# A helical minibinder on an Agrobacterium DUF6916 protein

The binder covered a surface made of strands, their connecting loops and a short helix on a DUF6916 family protein from Agrobacterium. The surface mixed hydrophobic side chains, including a tryptophan, with charged residues and accessible backbone.

Target sequence: MTLDIATIRASLLQPYVGELFQMVHSPDLAIAVQLKRCSEFPEGKMQGTPRTPFSLEFEAEDETVPPFQWGDFSFFHPDVPAIGPVHVSRILNPTAPTRALFQVVFC

Starting binder, 84 residues: HYSRSDKVLGLLFLNSAAYLVKSEKDAKEFAGRLYGFRKQNGLSEEQFRDFVKAQIYLIKKEPAFKNDKYLREFRKELKKILKQ

Predicted starting complex, target first:
Amino acid sequence: MTLDIATIRASLLQPYVGELFQMVHSPDLAIAVQLKRCSEFPEGKMQGTPRTPFSLEFEAEDETVPPFQWGDFSFFHPDVPAIGPVHVSRILNPTAPTRALFQVVFC
Amino acid sequence: HYSRSDKVLGLLFLNSAAYLVKSEKDAKEFAGRLYGFRKQNGLSEEQFRDFVKAQIYLIKKEPAFKNDKYLREFRKELKKILKQ
């Protein structure tokens, strides 16, 4: 089951902080990631948008991931409807600099 | 004139861009990804253009970004988006 990207809210993902997801671009590119942070930005709400904007930060479980900077991925967890495809960007990981950290932003 | 909401979201993207954009090619490719972000979030033309304008403003004004040559290239690509 896949959620409508326009209706996903931070409250859906907050209970799963700390849990493992599969971040999937294609059958040949799937990365195990841990949801590290789910953050809301009420001050970032654009006029006319239906939700409080939020970000998800996913940390790669493995220290080695394929060399990409951004892409479209779907996220899978057994207890959560599939999320995506969504735009994912790598960001700096200050607490674990050798592990890839990925950001998804919803507005 | 830019709202606080455009500034907050713009900063999230620019921090990512400052980390990731290390060439003129990167600047072009990263700017092109904004169309995917618009589609993902259902942004109207007006909302999208305001978001792009806010990023241009922030690159020019924010101390963390204004001296970064690759963000200057990213700004040029953002201006091309607005001219379409």

All structures and binding changes here were computed, with each outcome reflecting how a structure prediction model judged the variant's interface; nothing was measured. Every trial was made on the best design so far, called the parent, and compared with it.

## Helix 1 and the target's E43 to M46 stretch

Trial 1 made L9->V, and the predicted outcome for engagement of the target was an improvement. In helix 1, leucine had rested against the target's M46 and C107, whereas valine lay against P53 and C107. The shorter side chain may have fitted this hydrophobic spot more easily, although binder F13 lost its contact with target V105. The variant became the parent.

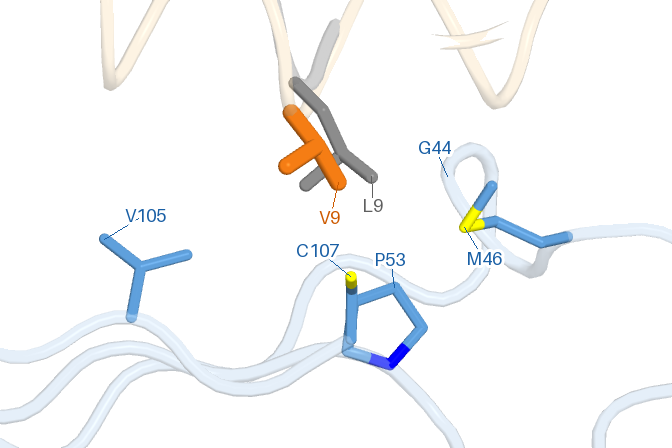
L9->V near target M46, P53 and C107, with the old side chain in gray, the new one in orange and target residues in blue. Throughout, dashed lines are the polar contacts of just the one model drawn; only those that persist from model to model count as bonds in the text.

Trial 2 made S5->E, which, per the model, probably left affinity about the same. Serine, in helix 1, had hydrogen bonded to the backbone of target E43 and K45, while glutamate only grazed E43 and G44. Those bonds therefore seemed dispensable. The parent was kept.

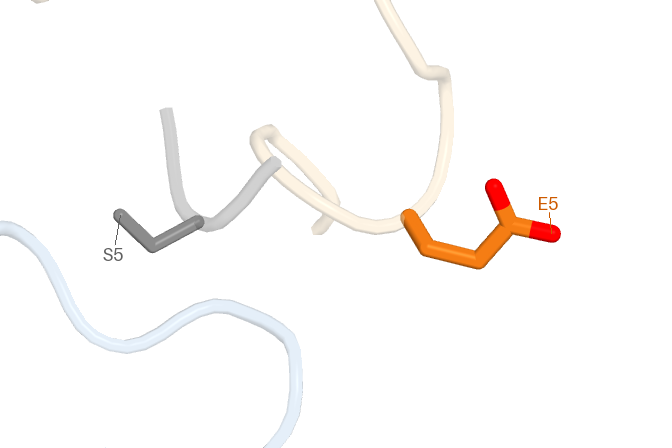
S5->E, with the old binder laid onto the new pose and no target residue close enough to be drawn.

Trial 3 combined D6->E, Y19->Q, Q40->K and Q47->R, and the predicted effect on binding was strongly unfavorable. The model could not place the variant reliably. In the parent, Y19 had lain against target R90, I91 and L92, while Q40 and the binder's Q47 had bonded to target backbone; D6 had hardly made contact. Losing the aromatic ring or the backbone bonds could have mattered, but no mutation was isolated.

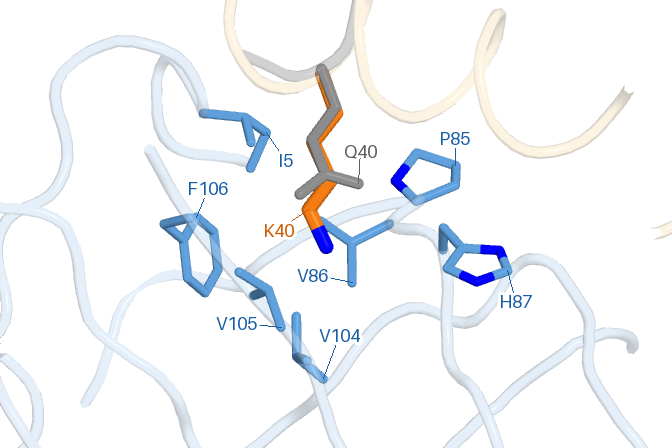
Q40->K, with the variant laid onto the earlier design's pose, near target I5, V86, H87 and V105.

Trial 4 combined S5->G, V8->I, S16->G and F30->A, giving a binder predicted to be looser than the parent. Glycine at 5 gave up the backbone bonds, and isoleucine at 8 touched target E43 and G44 but no longer F41. Glycine at 16 lost the hydrogen bond to target S89, while alanine at 30 still met W70. Glycines may also have made helix 1 less stable. The set was dropped.

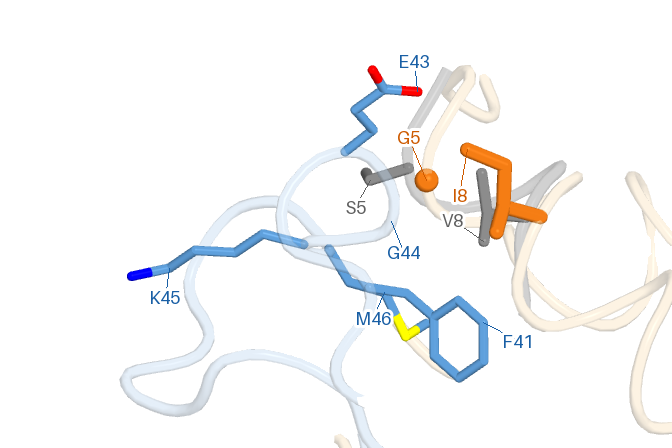
V8->I and S5->G beside target F41, E43, G44, K45 and M46.

## Helix 2 and the target's W70

Trial 5 made R33->G, which on this prediction would weaken binding. From helix 2, arginine had lain along target W70, formed a salt bridge with D72 and hydrogen bonded to H87 and the G71 backbone. Glycine retained only a faint touch on H87. The site appeared to suit arginine's pairing of a long nonpolar stem with a charged, hydrogen-bonding tip, and R33 stayed.

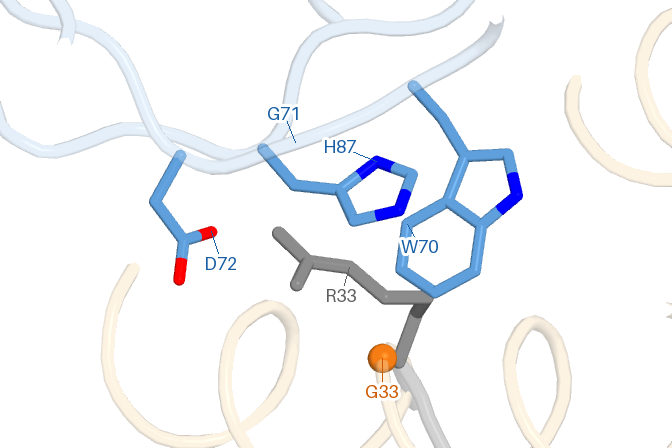
R33->G facing target W70, G71, D72 and H87.

Trial 6 made E29->S, and the model suggested that it hindered recognition of the target. Glutamate, one helical turn before R33, had leaned on target W70. Serine may have been too short to do so, but the variant's placement was too uncertain to tell.

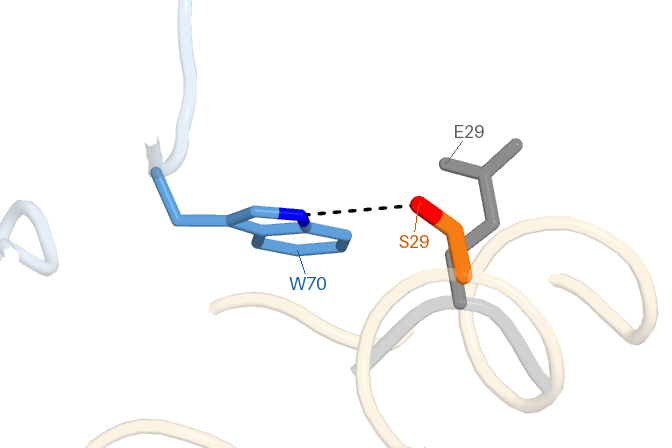
E29->S next to target W70.

Trial 7 made E29->L, and the predicted outcome for engagement was a loss. Again no dependable pose emerged. Since hydrophobic leucine failed to replace glutamate too, simple coverage of target W70 did not explain the preference. Glutamate's charge and reach may both have mattered, perhaps by steadying binder R33. E29 was retained.

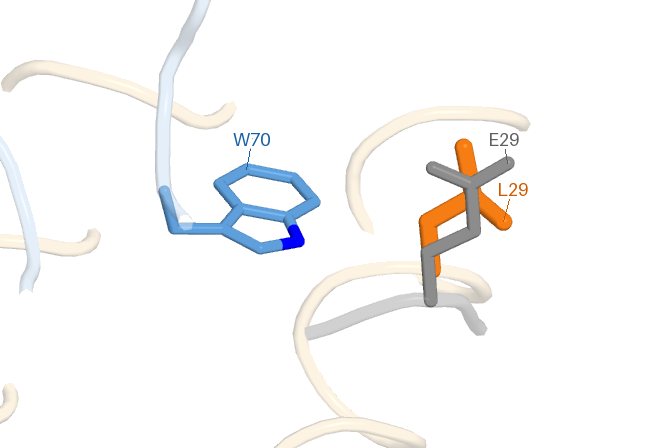
E29->L next to target W70.

Trial 8 combined Y19->R, E29->S, F30->G and L43->N, which, per the model, probably lowered affinity sharply. The variant could not be positioned with confidence. The mutations replaced the tyrosine over target R90 to L92, the E29 and F30 side chains on W70, and a loop leucine against M46 and C107. E29->S had been unfavorable alone, and the larger drop suggested further costs among the others.

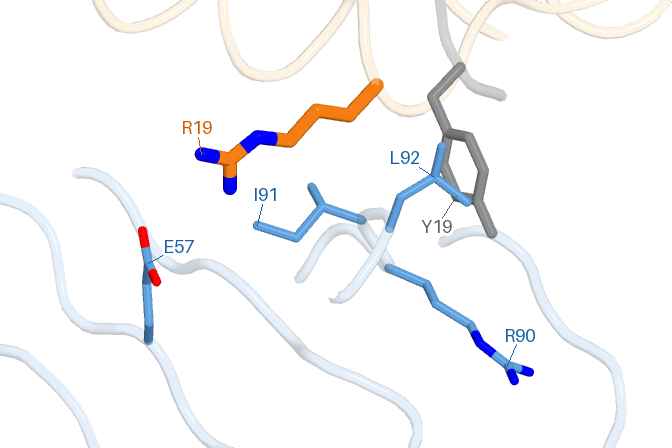
Y19->R near target E57, R90, I91 and L92.

## Both helices across the target's strands

Trial 9 combined S5->G, N15->R, F30->A and N41->Q, and the predicted effect on binding was strongly favorable. Asparagine at 15, in helix 1, had made no steady contact; arginine formed a salt bridge with target E57, lay against I91 and hydrogen bonded to Q103. In helix 2, glutamine at 41 kept the bonds to target R51 and the C107 backbone and added one to the V105 backbone. Glycine at 5 made little contact, and alanine at 30 still met W70.

Because S5->G and F30->A had also appeared in the unfavorable trial 4, the longer polar side chains were the more plausible source of the gain, though neither was tested alone. All four mutations were carried into the new parent.

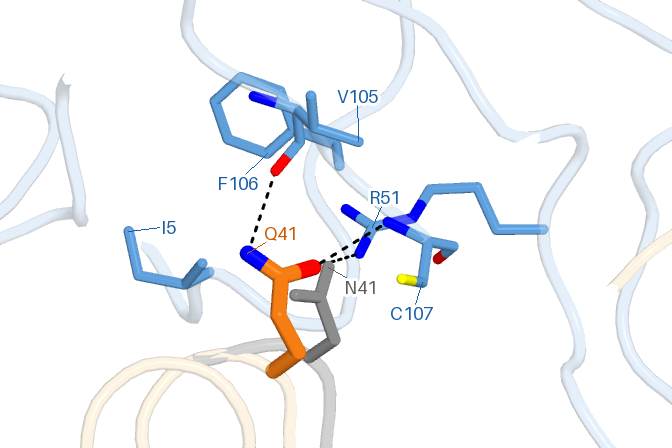
N41->Q among target R51, V105, F106 and C107.

Trial 10 combined S16->G, Y19->F, E29->A and Q41->A, giving a binder predicted to be much looser than the parent. No trustworthy pose was found. The set removed the side chains of S16, which had bonded to target S89 and the R90 backbone, and Q41, which had bonded around R51 and C107. It also took away Y19's hydroxyl and shortened E29 beside W70. Their separate costs could not be resolved.

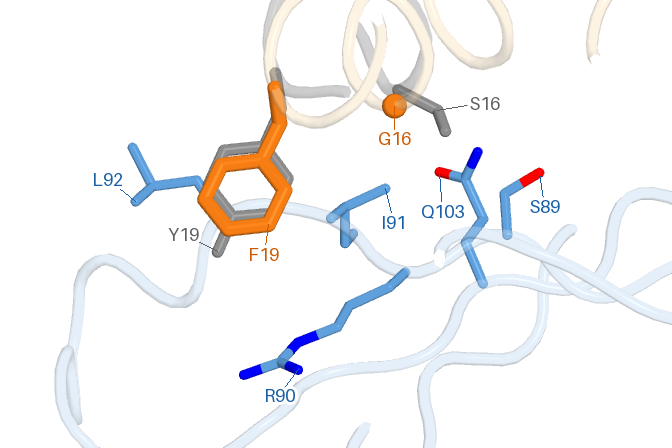
Y19->F and S16->G near target S89, R90, I91, L92 and Q103.

Trial 11 combined R4->K, Y19->R, E29->D and F37->M, which on this prediction would make binding far weaker. Arginine at 19 gained a hydrogen bond to target Q69 but left L92 and brought positive charge close to R90, a likely repulsion. The shorter aspartate at 29 lost steady contact with W70. Lysine at 4 met target E43, and methionine at 37 kept the contact with C107. The parent stood.

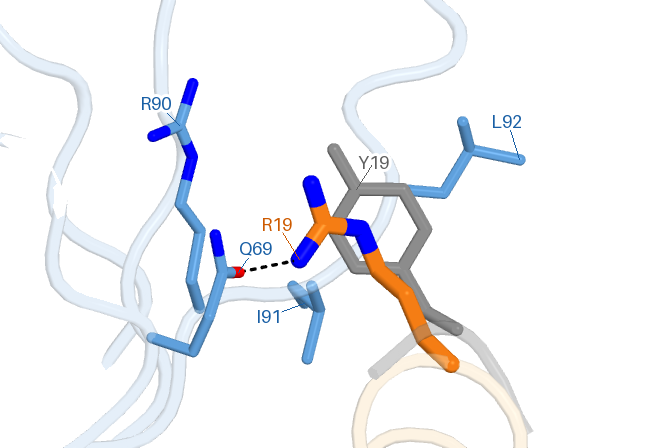
Y19->R beside target Q69, R90, I91 and L92.

Trial 12 combined L12->K, D26->E, E29->P and A30->Y, and the model suggested that they severely hindered recognition. Lysine at 12 kept leucine's contacts but put a charge against the target's hydrophobic F41 and V105. Glutamate at 26 lost the bond to target Q69, while tyrosine at 30 still met W70. Proline at 29 lost W70 and may have distorted helix 2. Binder R15 also let go of I91 and Q103. No single cause could be assigned.

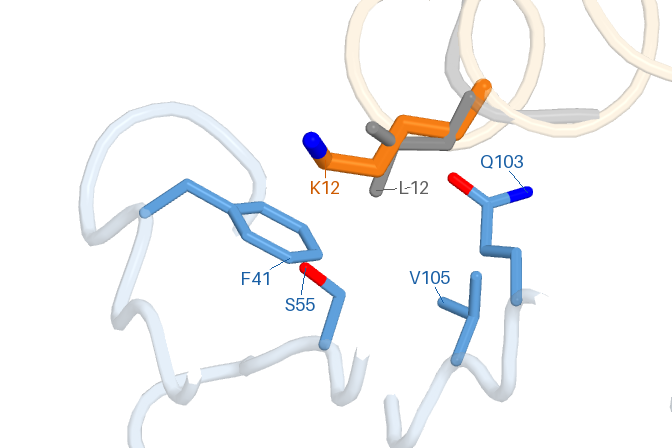
L12->K facing target F41, S55, Q103 and V105.

## The target surface from Q69 and W70 to H87 and R90

Trial 13 made L20->G, and the predicted outcome for engagement was a loss. Late in helix 1, leucine had nestled against target Q69, W70 and R90, with its backbone bonded to Q69. Glycine only brushed Q69 and W70, and the bonds from binder S16 to the R90 backbone and from D26 to Q69 disappeared. A side chain here seemed to help seat its neighbors. The mutation was dropped.

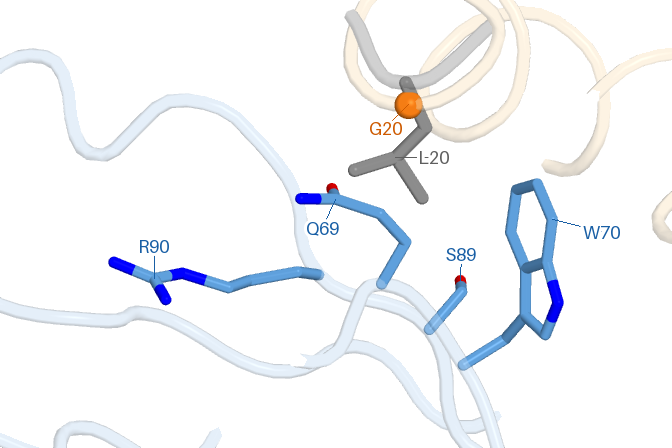
L20->G near target Q69, W70, S89 and R90.

Trial 14 made F13->Y, which, per the model, probably lowered affinity greatly. Phenylalanine, midway along helix 1, had pressed against target H87 and V105. Tyrosine lost V105 and only skimmed H87 and Q103, while binder S16, D26 and R33 lost hydrogen bonds. The site may have had neither room nor a partner for the added hydroxyl.

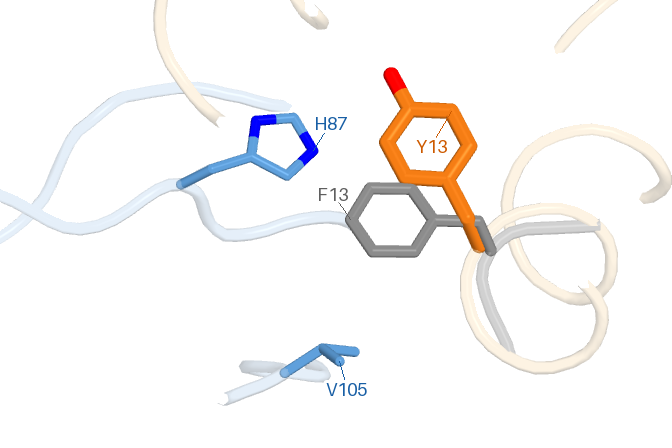
F13->Y beside target H87 and V105.

Trial 15 made S16->G alone, and the predicted effect on binding was strongly unfavorable. Serine had hydrogen bonded to target S89 and the R90 backbone, and glycine kept only glancing contacts. The small hydroxyl appeared to anchor helix 1 to this strand, though glycine's flexibility may have added to the cost. This made S16->G a plausible contributor in trials 4 and 10.

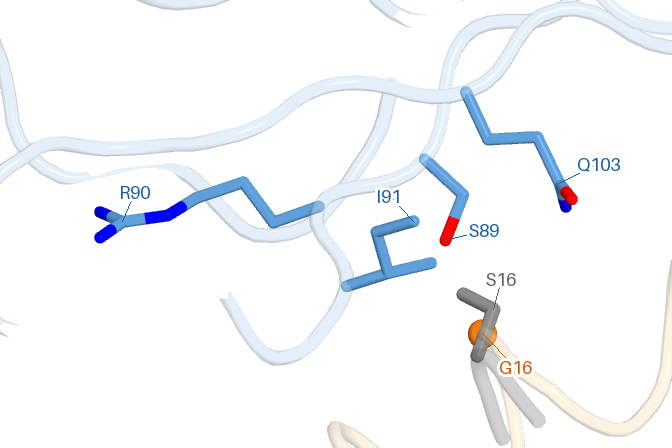
S16->G opposite target S89, R90, I91 and Q103.

Trial 16 combined R4->K, V8->F, R33->M and L43->I, giving a binder predicted to be much looser than the parent. Methionine at 33 still lay against target W70 and H87 but lost the D72 salt bridge and the hydrogen bonds. Phenylalanine at 8 met only G44, giving up F41 and E43. Lysine at 4 remained marginal, and isoleucine at 43 touched C107. Read with trial 5, this suggested that R33's polar tip mattered, although the other mutations could have shared the cost.

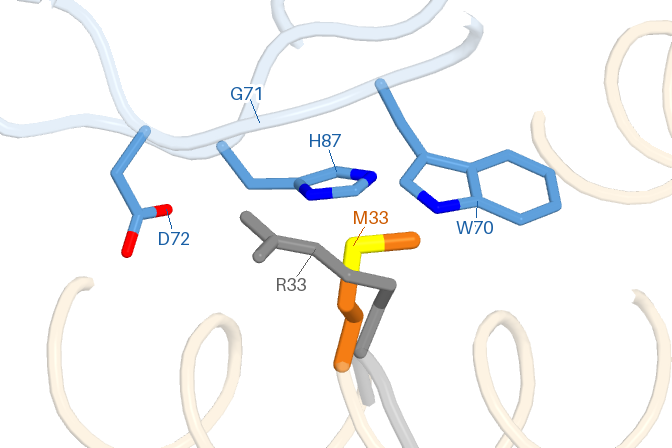
R33->M facing target W70, G71, D72 and H87.

Trial 17 made L20->T, which on this prediction would strengthen binding. Threonine kept leucine's contacts with target Q69, W70 and R90, including the backbone bond to Q69, so the contacts did not explain the gain. A compact, partly polar side chain may have suited these neighbors while supplying the bulk that glycine lacked. The variant became the parent.

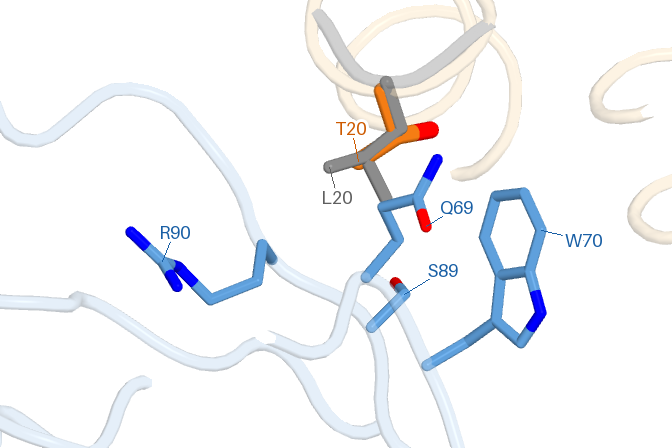
L20->T near target Q69, W70, S89 and R90.

Trial 18 combined A30->Y, R33->D, F37->L and Q47->R, and the model suggested that they badly hindered recognition. Aspartate at 33 hydrogen bonded to target W70 but lost arginine's network and reversed the charge near D72. Leucine at 37 kept H87 but no longer reached V105 or C107. Arginine at binder position 47 traded a bond to target backbone for contact with M46. Tyrosine at 30 added a bond to H87, which apparently could not offset the losses. The set was dropped.

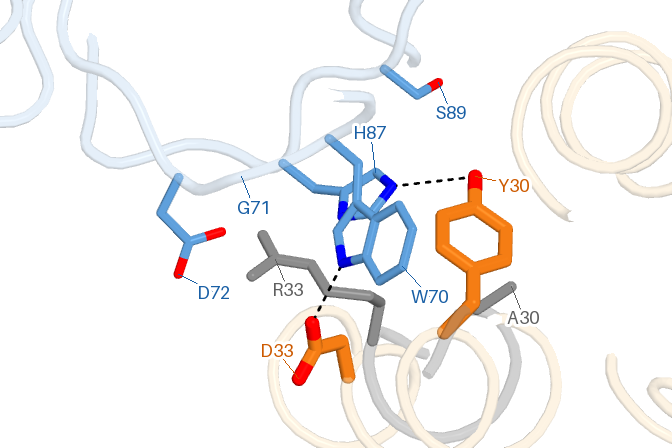
R33->D and A30->Y near target W70, G71, D72, H87 and S89.

Trial 19 made F13->Y on the parent carrying T20, and the predicted outcome for engagement was a large loss. Tyrosine again gave up target V105 and scarcely reached H87, while binder V9 and F51 lost contact with M46. The repeat supported the inference that this site disfavored a hydroxyl on the ring.

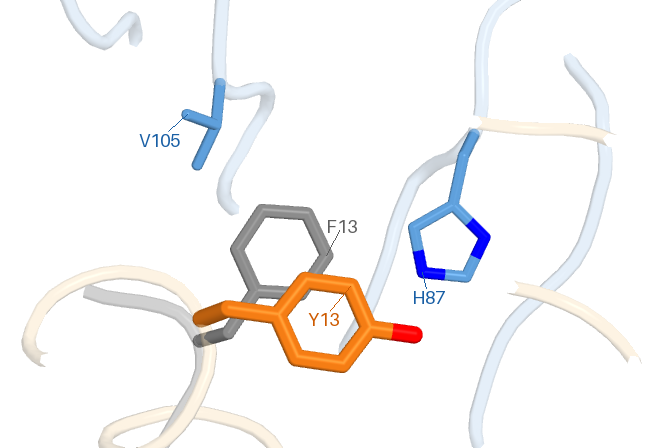
F13->Y in the T20 parent, beside target H87 and V105.

## The interface as a whole

The best design came from trial 17 and carried S5->G, L9->V, N15->R, L20->T, F30->A and N41->Q. It was predicted to bind far better than the starting design, with a confidently modelled interface.

Final sequence: HYSRGDKVVGLLFLRSAAYTVKSEKDAKEAAGRLYGFRKQQGLSEEQFRDFVKAQIYLIKKEPAFKNDKYLREFRKELKKILKQ

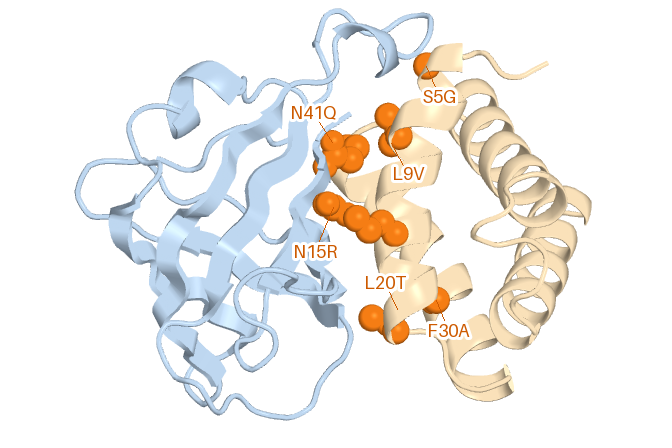
The final complex, with the target in pale blue, the binder in pale orange and side chains that differ from the start as orange spheres.

On binder helix 1, the predictions favored a compact hydrophobic valine at 9 near target P53 and C107, phenylalanine at 13 against H87 and V105, serine at 16 bonding to S89 and R90, and threonine at 20 beside Q69 and W70. On helix 2, they favored glutamate at 29 against W70 and arginine at 33 reaching D72 and H87.

Support for other positions came only from combined mutations. These pointed to arginine at 15 near target E57, glutamine at 41 near R51 and C107, tyrosine at 19 over R90 to L92, and hydrophobic residues at 8, 12 and 37. Positions 5 and 30 appeared more permissive.

The predictions argued against tyrosine at 13, glycine at 16, 20 or 33, and serine or leucine at 29. Less directly, they warned against positive charge near target R90, negative charge near D72, and any charge against F41 and V105. Overall, they favored closely fitted nonpolar side chains, flanked by polar ones of the right length to reach the target's charges and backbone.